# Fitting a minibinder to a Flavobacteriaceae T9SS domain protein

The surface this binder covers has two regions. One is the target's N-terminal helix, rich in aromatic and aliphatic side chains. The other is a patch of strands and loops toward its C-terminus, where hydrophobic residues lie beside lysines. The target is a T9SS C-terminal target domain-containing protein from Flavobacteriaceae, and the binder has 64 residues arranged in three helices. All structures and binding effects described here come from computation, not measurement.

Target sequence: MKQKYILYILFSLFISVSGIAQEKKNTSTKTDGIEGLQIFPNPVTNGRIYISTDQNSNSREVEIYDMLGKKVYEVTLYGNNKEINISNLNPGIYLIKVKENNTSATRKLVIK

Starting binder: DNEEEAVKKLRKATIKFLEQLINDEDLSDFMKEYFKKVKKKVKKIDDLEDLKKAFKHLMIFAAQ

Predicted starting complex, target first:
């Protein structure tokens, strides 16, 4: 899947990330992840998901987007709170973005 | 004008990408049916910024 779409992905990323093509630097600095990030269950059927990481942070920002790019959910989780109620979202495919400690990660989210 | 042509070109490219997803044997029937719905919505988008968002999010999905 990913390799057969590589032309579209590279074209989009190069325009967004850099004006200079073929940099020796890898783009891994833009791929900073959140260590130990788990988002479950996925697919979700009962409208509740849980977000877990290896880091002990005070807060975690969560955003969910539909496939047209519309932000359909946003919350900040504090302390030990790991649960997000998304029962109001329609079944579909979403992207969930988690921001923690100046890093972020994006995952697929399937709601059935 | 140039914006109108950009809208037409980006809509066409976005629809072609969605057709590839709909025909991808690695995707579940649930996902393919969902992308058919997305394709119908994209056909009706006339705003350049809305089309850019849709294209970007589809590319992010495919990169996962």
């Amino acid at each position: 899947m990913k390799q057969k779409y590589i032309l579209y992905i590279l074209f989009s990323l190069f325009i967004s990330v850099s004006g200079i093509a073929q940099e020796k630097k890898n783009t891994s600095t833009k791929t900073d992840g959140i260590e130990g990030l788990q988002i479950f269950p996925n697919p979700v059927t009962n409208g509740r998901i849980y977000i877990s990481t290896d880091q002990n942070s005070n807060s975690r920002e969560v955003e969910i987007y539909d496939m047209l790019g519309k932000k359909v959910y946003e919350v900040t989780l504090y302390g030990n709170n790991k649960e997000i109620n998304i029962s109001n979202l329609n079944p579909g495919i979403y992207l969930i973005k988690v921001k923690e400690n100046n890093t972020s990660a994006t995952r697929k989210l399937v709601i059935k | 004008d140039n914006e109108e042509e950009a809208v037409k070109k980006l809509r066409k490219a976005t629809i072609k990408f969605l057709e590839q997803l709909i025909n991808d044997e690695d995707l579940s029937d649930f996902m393919k049916e969902y992308f058919k719905k997305v394709k119908k919505k994209v056909k009706k988008i006339d705003d350049l910024e809305d089309l850019k968002k849709a294209f970007k999010h589809l590319m992010i999905f495919a990169a996962q």

Each trial alters the reference, meaning the best design so far, and is compared with it. Substitutions are always in the binder, and target residues are marked as such.

## Helices 2 and 3 against the strands and loops

What does Met31→Ile/Leu58→Asn/Ala63→Leu do to the starting design? It brings a large predicted loss. In the reference, Met31 on helix 2 rests against target Ile93. On helix 3, Leu58 grazes target Met67, and Ala63 makes a backbone hydrogen bond to target Lys2. The variant has no reliably placed complex, so its contacts cannot be read. Isoleucine and asparagine both favor helices less than the residues they replace, which may matter, but no single substitution can be blamed.

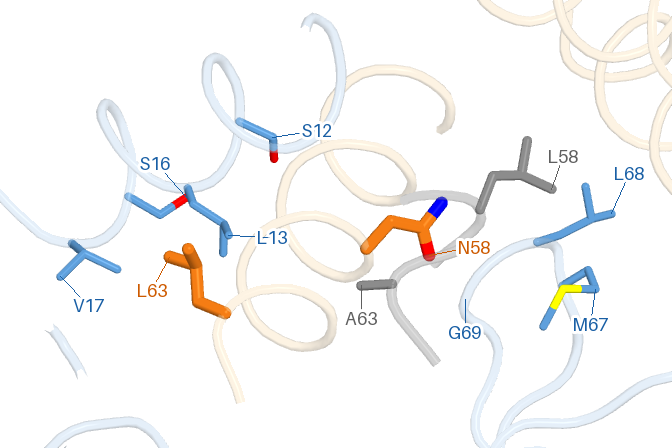
Leu58→Asn/Ala63→Leu laid onto the reference pose near target Ser12, Leu13, Met67 and Leu68, with old side chains gray, new ones orange and target residues blue. Here and below, any dashes link polar atoms that lie close in one sampled model; the discussion ignores those that don't recur across predictions.

How does Tyr34→Lys, in helix 2, fare on its own? Predicted binding is greatly reduced. The tyrosine lies across target Met67, Gly92 and Ile93, and with lysine the model finds no dependable binding position. One possible reason is that a positive charge sits badly on a nonpolar patch with the target's Lys108 and Lys112 in the same region.

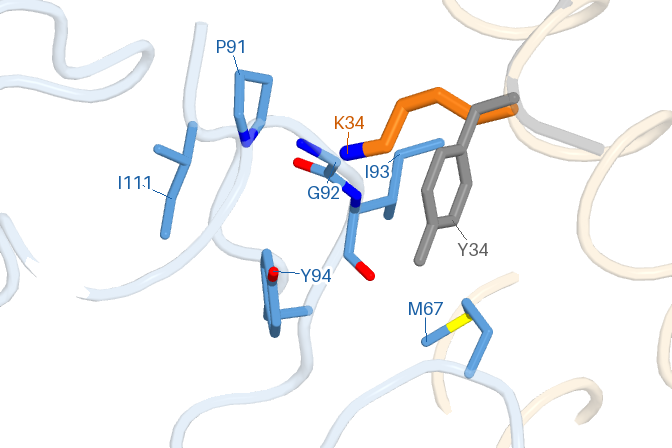
Tyr34→Lys laid onto the reference pose, with target Met67, Pro91, Gly92 and Ile93.

What follows from Phe35→Leu/His57→Ala/Leu58→Asn, spread over helices 2 and 3? This variant is a far poorer predicted binder. Phe35 originally meets target Met67 and Ile93, His57 meets target Tyr65, Gly69 and Leu95, and Leu58 lightly touches target Met67. Again no trustworthy complex emerges. Leu58→Asn is shared with the first trial, which makes it a suspect, though it has company both times.

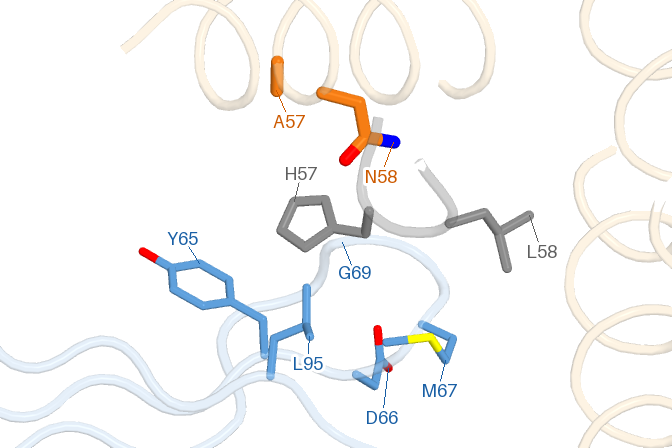
His57→Ala/Leu58→Asn laid onto the reference pose, with target Tyr65, Met67, Gly69 and Leu95.

What is the effect of Val38→Ile, further along helix 2? Predicted binding is essentially unchanged. Valine only brushes target Met67 and Leu68, whereas isoleucine, one carbon larger, settles against both. The loop apparently has room for the extra bulk without rewarding it, and the starting design remains the reference.

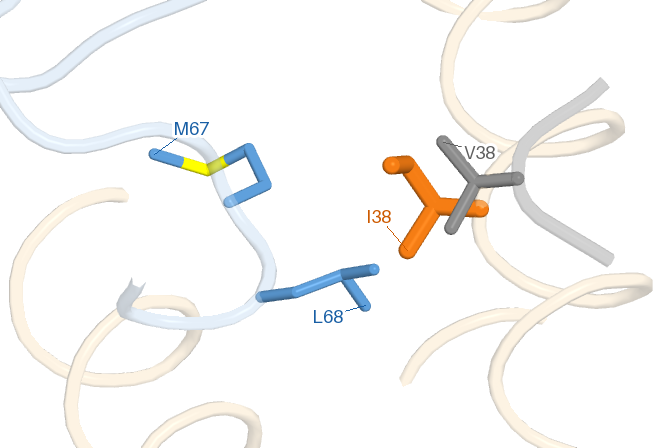
Val38→Ile beside target Met67 and Leu68.

Where does Met31→Glu, near the start of helix 2, leave the design? The modelled interface improves, and this variant becomes the reference. Glutamate keeps methionine's contact with target Ile93, presumably through the nonpolar stem of its side chain. Around it, Phe30 gains target Ile93 as Phe35 loses it, and Val38 and Leu58 close in on target Met67. The gain may reflect this repacking, or the fit of a negative charge near the target's lysines.

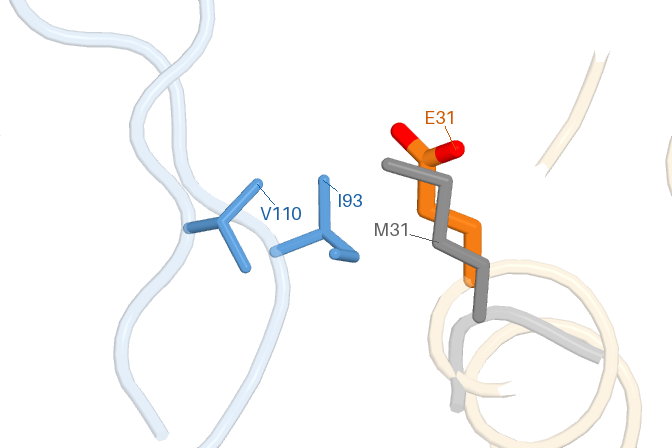
Met31→Glu with target Ile93 and Val110.

## Helix 3 and the two regions of the target

What happens with Phe61→Met, near the end of helix 3? The result is a predicted loss. Phenylalanine sits among target Met67, Ile93 and Lys108. Methionine keeps Met67 and Lys108 but trades Ile93 for Leu95 on the target, and the binder shifts. On helix 1, Phe17 and Leu21 come away from target Tyr5, and Gln20 from target Tyr8. A broad, rigid ring may fix the binder's orientation in a way that a flexible chain cannot.

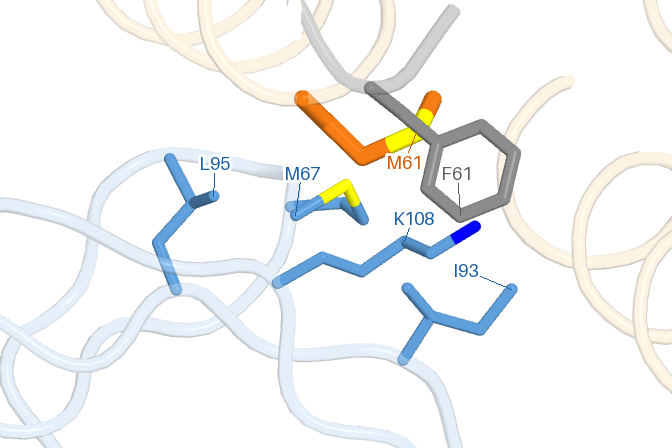
Phe61→Met among target Met67, Ile93, Leu95 and Lys108.

How does Phe17→Leu/His57→Phe/Met59→Ile, on helices 1 and 3, compare? It is far inferior by the score. Leu17 still lies on target Tyr5 and Tyr8, and Ile59 adds target Tyr8 and Ile9 to the Ser12 that methionine touches. Phe57 retains target Leu95 but leaves the target's Tyr65 and Gly69 for its Asp66, Met67 and Tyr94.

Elsewhere helix 1 gains contacts, while Phe61 loses target Met67 and Lys41 loses target Leu68. The larger ring at 57 may crowd its neighbors off that loop, although this trial cannot separate the substitutions. New hydrophobic contacts are no guarantee of better predicted binding.

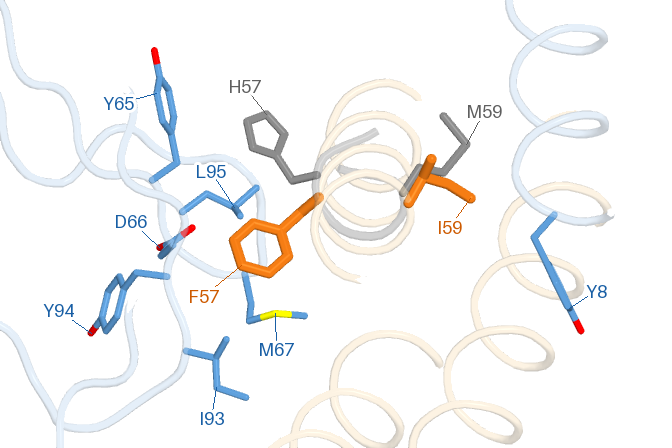
His57→Phe/Met59→Ile with target Tyr8, Tyr65, Met67, Tyr94 and Leu95.

What comes of Phe17→Leu/Tyr34→Glu/Phe61→Leu, which replaces an aromatic residue in each helix? The modelled interface deteriorates. Glu34 keeps target Gly92 and Ile93 but gives up target Met67. Leu61 holds phenylalanine's partners and adds target Leu95, yet the binder moves. Leu17 ends up on target Leu10 instead of the tyrosines, Gln20 and Leu21 also leave them, and Asp24 loses its salt bridge to target Lys4. The resemblance to Phe61→Met points toward position 61, without proving it responsible.

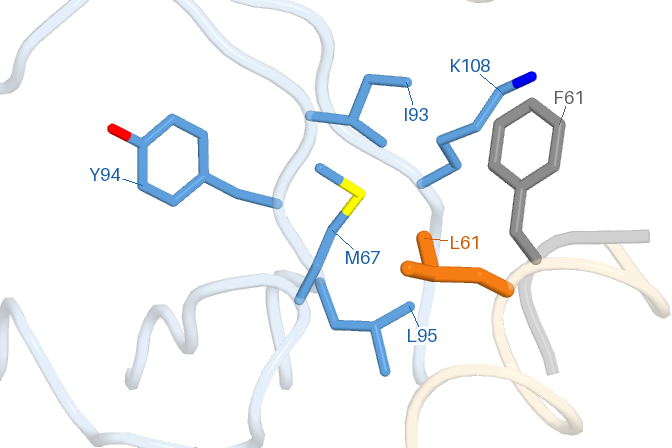
Phe61→Leu among target Met67, Ile93, Leu95 and Lys108.

And Asp47→Asn/Lys53→Ala/His57→Ala, in helix 3 and the loop before it? These give a predicted gain and are carried forward, together with Glu31, in the new reference. Position 47 has no lasting target contact before or after. Lys53 only skims target Leu68 and Gly69, while Ala53 sits against that glycine. Ala57 exchanges histidine's contacts with target Tyr65, Gly69 and Leu95 for one with target Met67, and Leu48 reaches target Ile20.

Small, helix-favoring alanines plausibly let helix 3 nestle against the loop, but the credit belongs to the set. His57→Ala also appears in the third trial's large predicted loss, so its context matters.

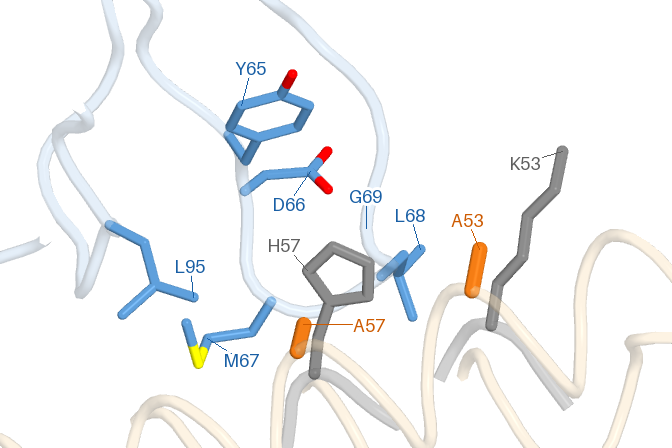
Lys53→Ala/His57→Ala facing target Tyr65, Met67, Leu68, Gly69 and Leu95.

How does the new reference respond to Lys9→Ala/Leu58→His/Phe61→Met? Predicted binding is sharply reduced. Position 9, on helix 1, has no steady partner with either side chain. Where Leu58 grazes target Met67, histidine packs against it and hydrogen-bonds to its backbone. Met61 keeps the ring's contacts and adds target Leu95. However, the binder shifts again, Phe17 and Leu21 leave target Tyr5, and the salt bridge from Asp24 to target Lys4 breaks. Each replacement of Phe61 has come with a loosened helix 1, though the other substitutions may deepen the loss here.

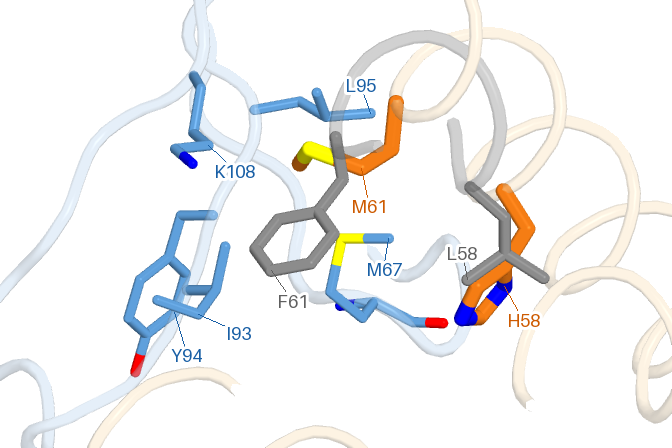
Leu58→His/Phe61→Met with target Met67, Ile93, Leu95 and Lys108.

## The Met67–Leu68 loop of the target and its flanks

What does Val38→Ala do in helix 2? It makes a poorer predicted binder. Valine rests on target Met67 in this reference, but alanine loses that contact and only just reaches target Leu68. Since isoleucine is tolerated in the starting design, the position seems to need at least valine's nonpolar bulk to span the gap to the loop.

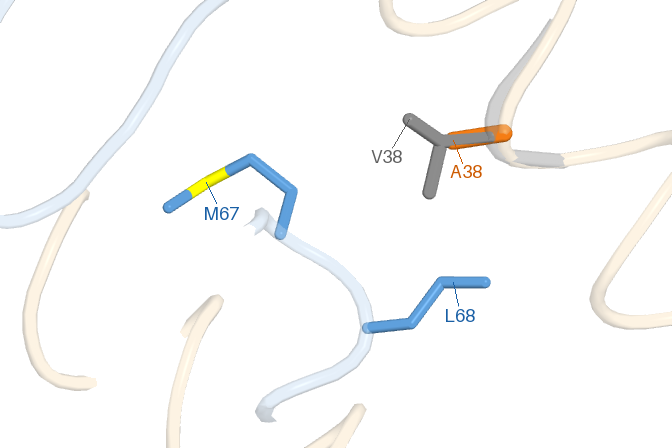
Val38→Ala beside target Met67 and Leu68.

What about Lys52→Ile, on helix 3? There is no clear predicted gain or loss, and the reference stays. Lysine brushes target Ile20 and Ala21, and isoleucine brushes only Ile20. Meanwhile Phe30 picks up target Pro91, and Ala53 loses target Gly69. This position is probably too peripheral for a hydrophobic side chain to bury much surface.

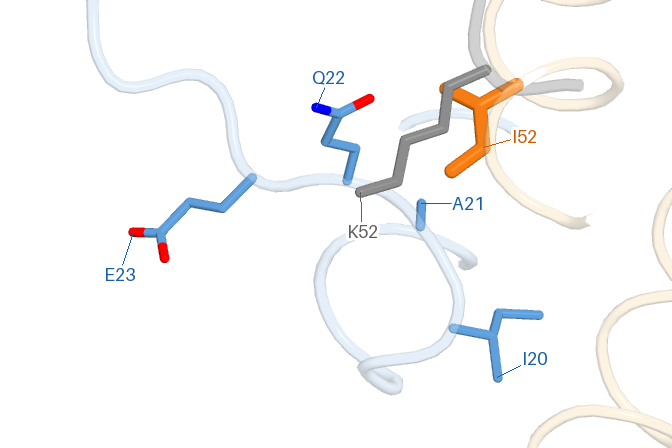
Lys52→Ile near target Ile20, Ala21, Gln22 and Glu23.

How does Leu10→Met/Tyr34→Glu/Leu58→His, touching all three helices, turn out? It is about level by the score and is not kept. Met10 loses leucine's contact with target Ile20, and Glu34 keeps target Gly92 and Ile93 without tyrosine's hold on target Met67. His58 again packs on that methionine and hydrogen-bonds to its backbone, while Asp26 forms a salt bridge with target Lys2. These changes may offset one another. Histidine at 58 is evidently tolerable in this setting, which strengthens the suspicion that Met61 contributes to the earlier large loss.

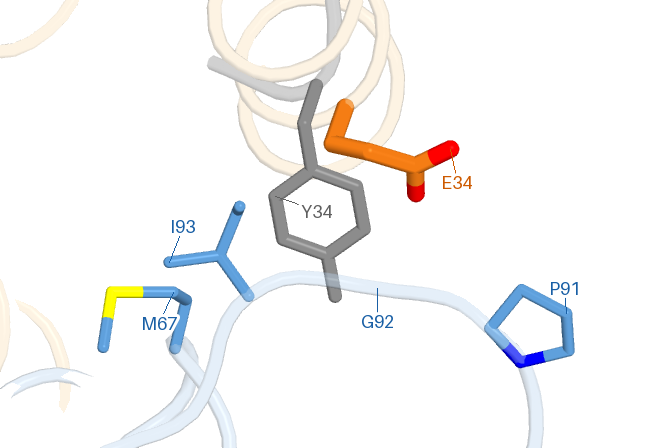
Tyr34→Glu with target Met67, Pro91, Gly92 and Ile93.

What results from Phe17→Leu/Tyr34→Glu/Phe55→Tyr? Predicted binding is about the same, so the reference stands. Leu17 preserves the contacts with target Tyr5 and Tyr8, and Glu34 again touches target Gly92 and Ile93. On helix 3, Tyr55 meets target Phe11 where phenylalanine meets target Ser12. Leu17 and Glu34 also occur in the shifted Leu61 variant. Their tolerance here, albeit in a later reference, further implicates the loss of Phe61.

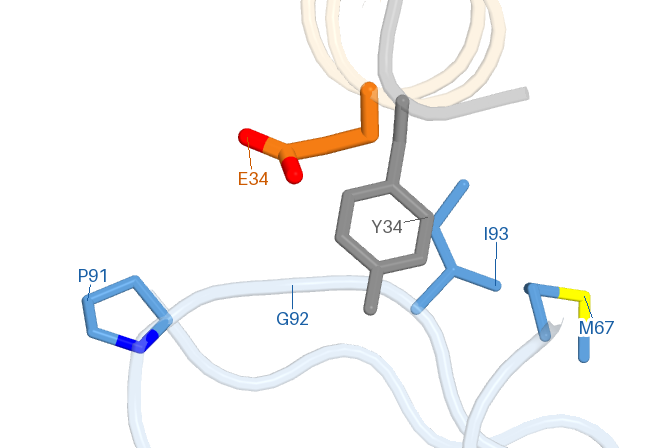
Tyr34→Glu over target Met67, Pro91, Gly92 and Ile93.

How does the design fare with Ala13→Lys/Ala54→Leu/Ile60→Val, on helices 1 and 3? It is inferior by the score. Lys13 keeps alanine's contact with target Phe11, and Val60 keeps isoleucine's with target Leu95 and Thr106. Leu54 still touches target Leu68, but the backbone-to-backbone hydrogen bond that Ala54 makes with it disappears. Val38 also loses target Met67, and Leu48 loses target Ile20. Bulk at 54 may hold the helix off the loop, although the other substitutions could contribute.

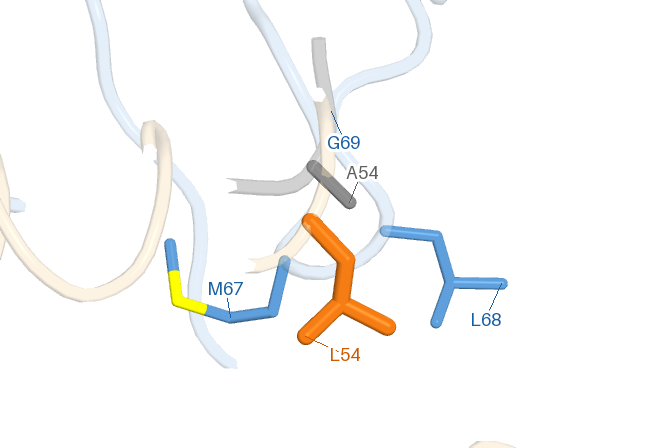
Ala54→Leu against target Met67, Leu68 and Gly69.

What does Tyr34→Glu do alone? Predicted binding is effectively unchanged, and tyrosine stays. Glutamate keeps target Gly92 and Ile93 and lets go of target Met67, while Phe35 replaces Phe30 on target Ile93. The ring at 34 is therefore dispensable in this reference. The contrast with lysine suggests that the sign of the charge matters, with the caveat that lysine is tested only in the starting design.

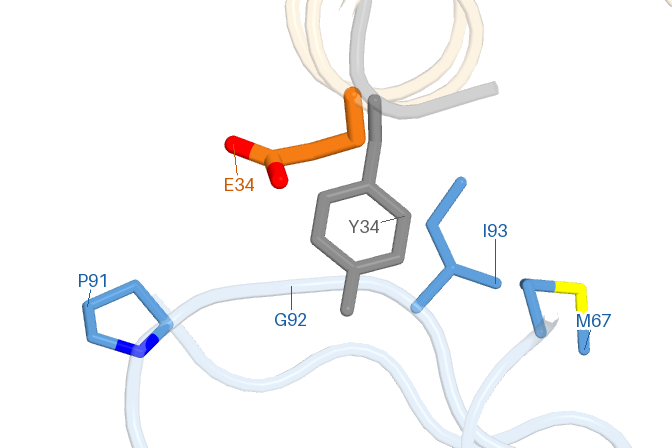
Tyr34→Glu next to target Met67, Pro91, Gly92 and Ile93.

## The whole interface

The best design carries Met31→Glu/Asp47→Asn/Lys53→Ala/His57→Ala. It is a far better predicted binder than the start, with a confidently modelled interface in which Glu31 forms a salt bridge to target Lys108.

Final binder: DNEEEAVKKLRKATIKFLEQLINDEDLSDFEKEYFKKVKKKVKKIDNLEDLKAAFKALMIFAAQ

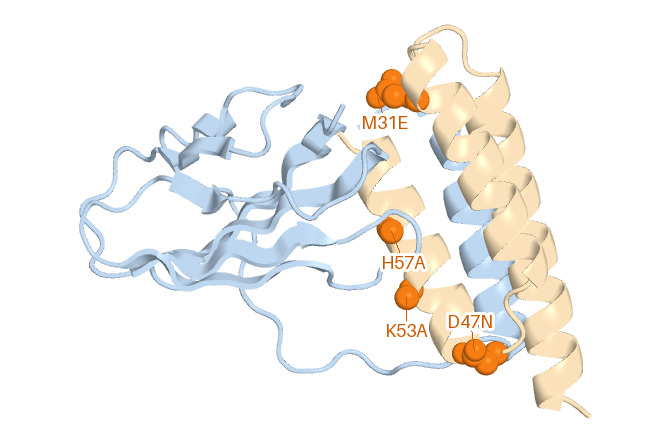
The whole final complex, with the target pale blue, the binder pale orange and the side chains that differ from the start as orange spheres.

The predictions favor a binder that holds both regions of the target at once. On the target's N-terminal helix, binder Phe17, Gln20 and Leu21 cover the tyrosines, and binder Asp24 pairs with target Lys4. Leucine can serve at 17 in some combinations. On the target's strands and loops, binder Phe30 and Ile60 supply nonpolar packing, and phenylalanine is the preferred side chain at 61, among target Met67, Ile93 and Lys108.

Nearby, the models favor glutamate at binder position 31, accept tyrosine or glutamate at 34, and call for valine or isoleucine at 38. Alanines at binder positions 53, 54 and 57 appear to suit the target's Met67–Gly69 loop, though that evidence comes from combined substitutions.

The predictions argue against lysine at 34, alanine at 38 and replacing the ring at 61. Less firmly, they argue against asparagine at 58, leucine at 54 and phenylalanine at 57. Above all, they disfavor adding local contacts at the cost of pulling helix 1 off the target's tyrosines.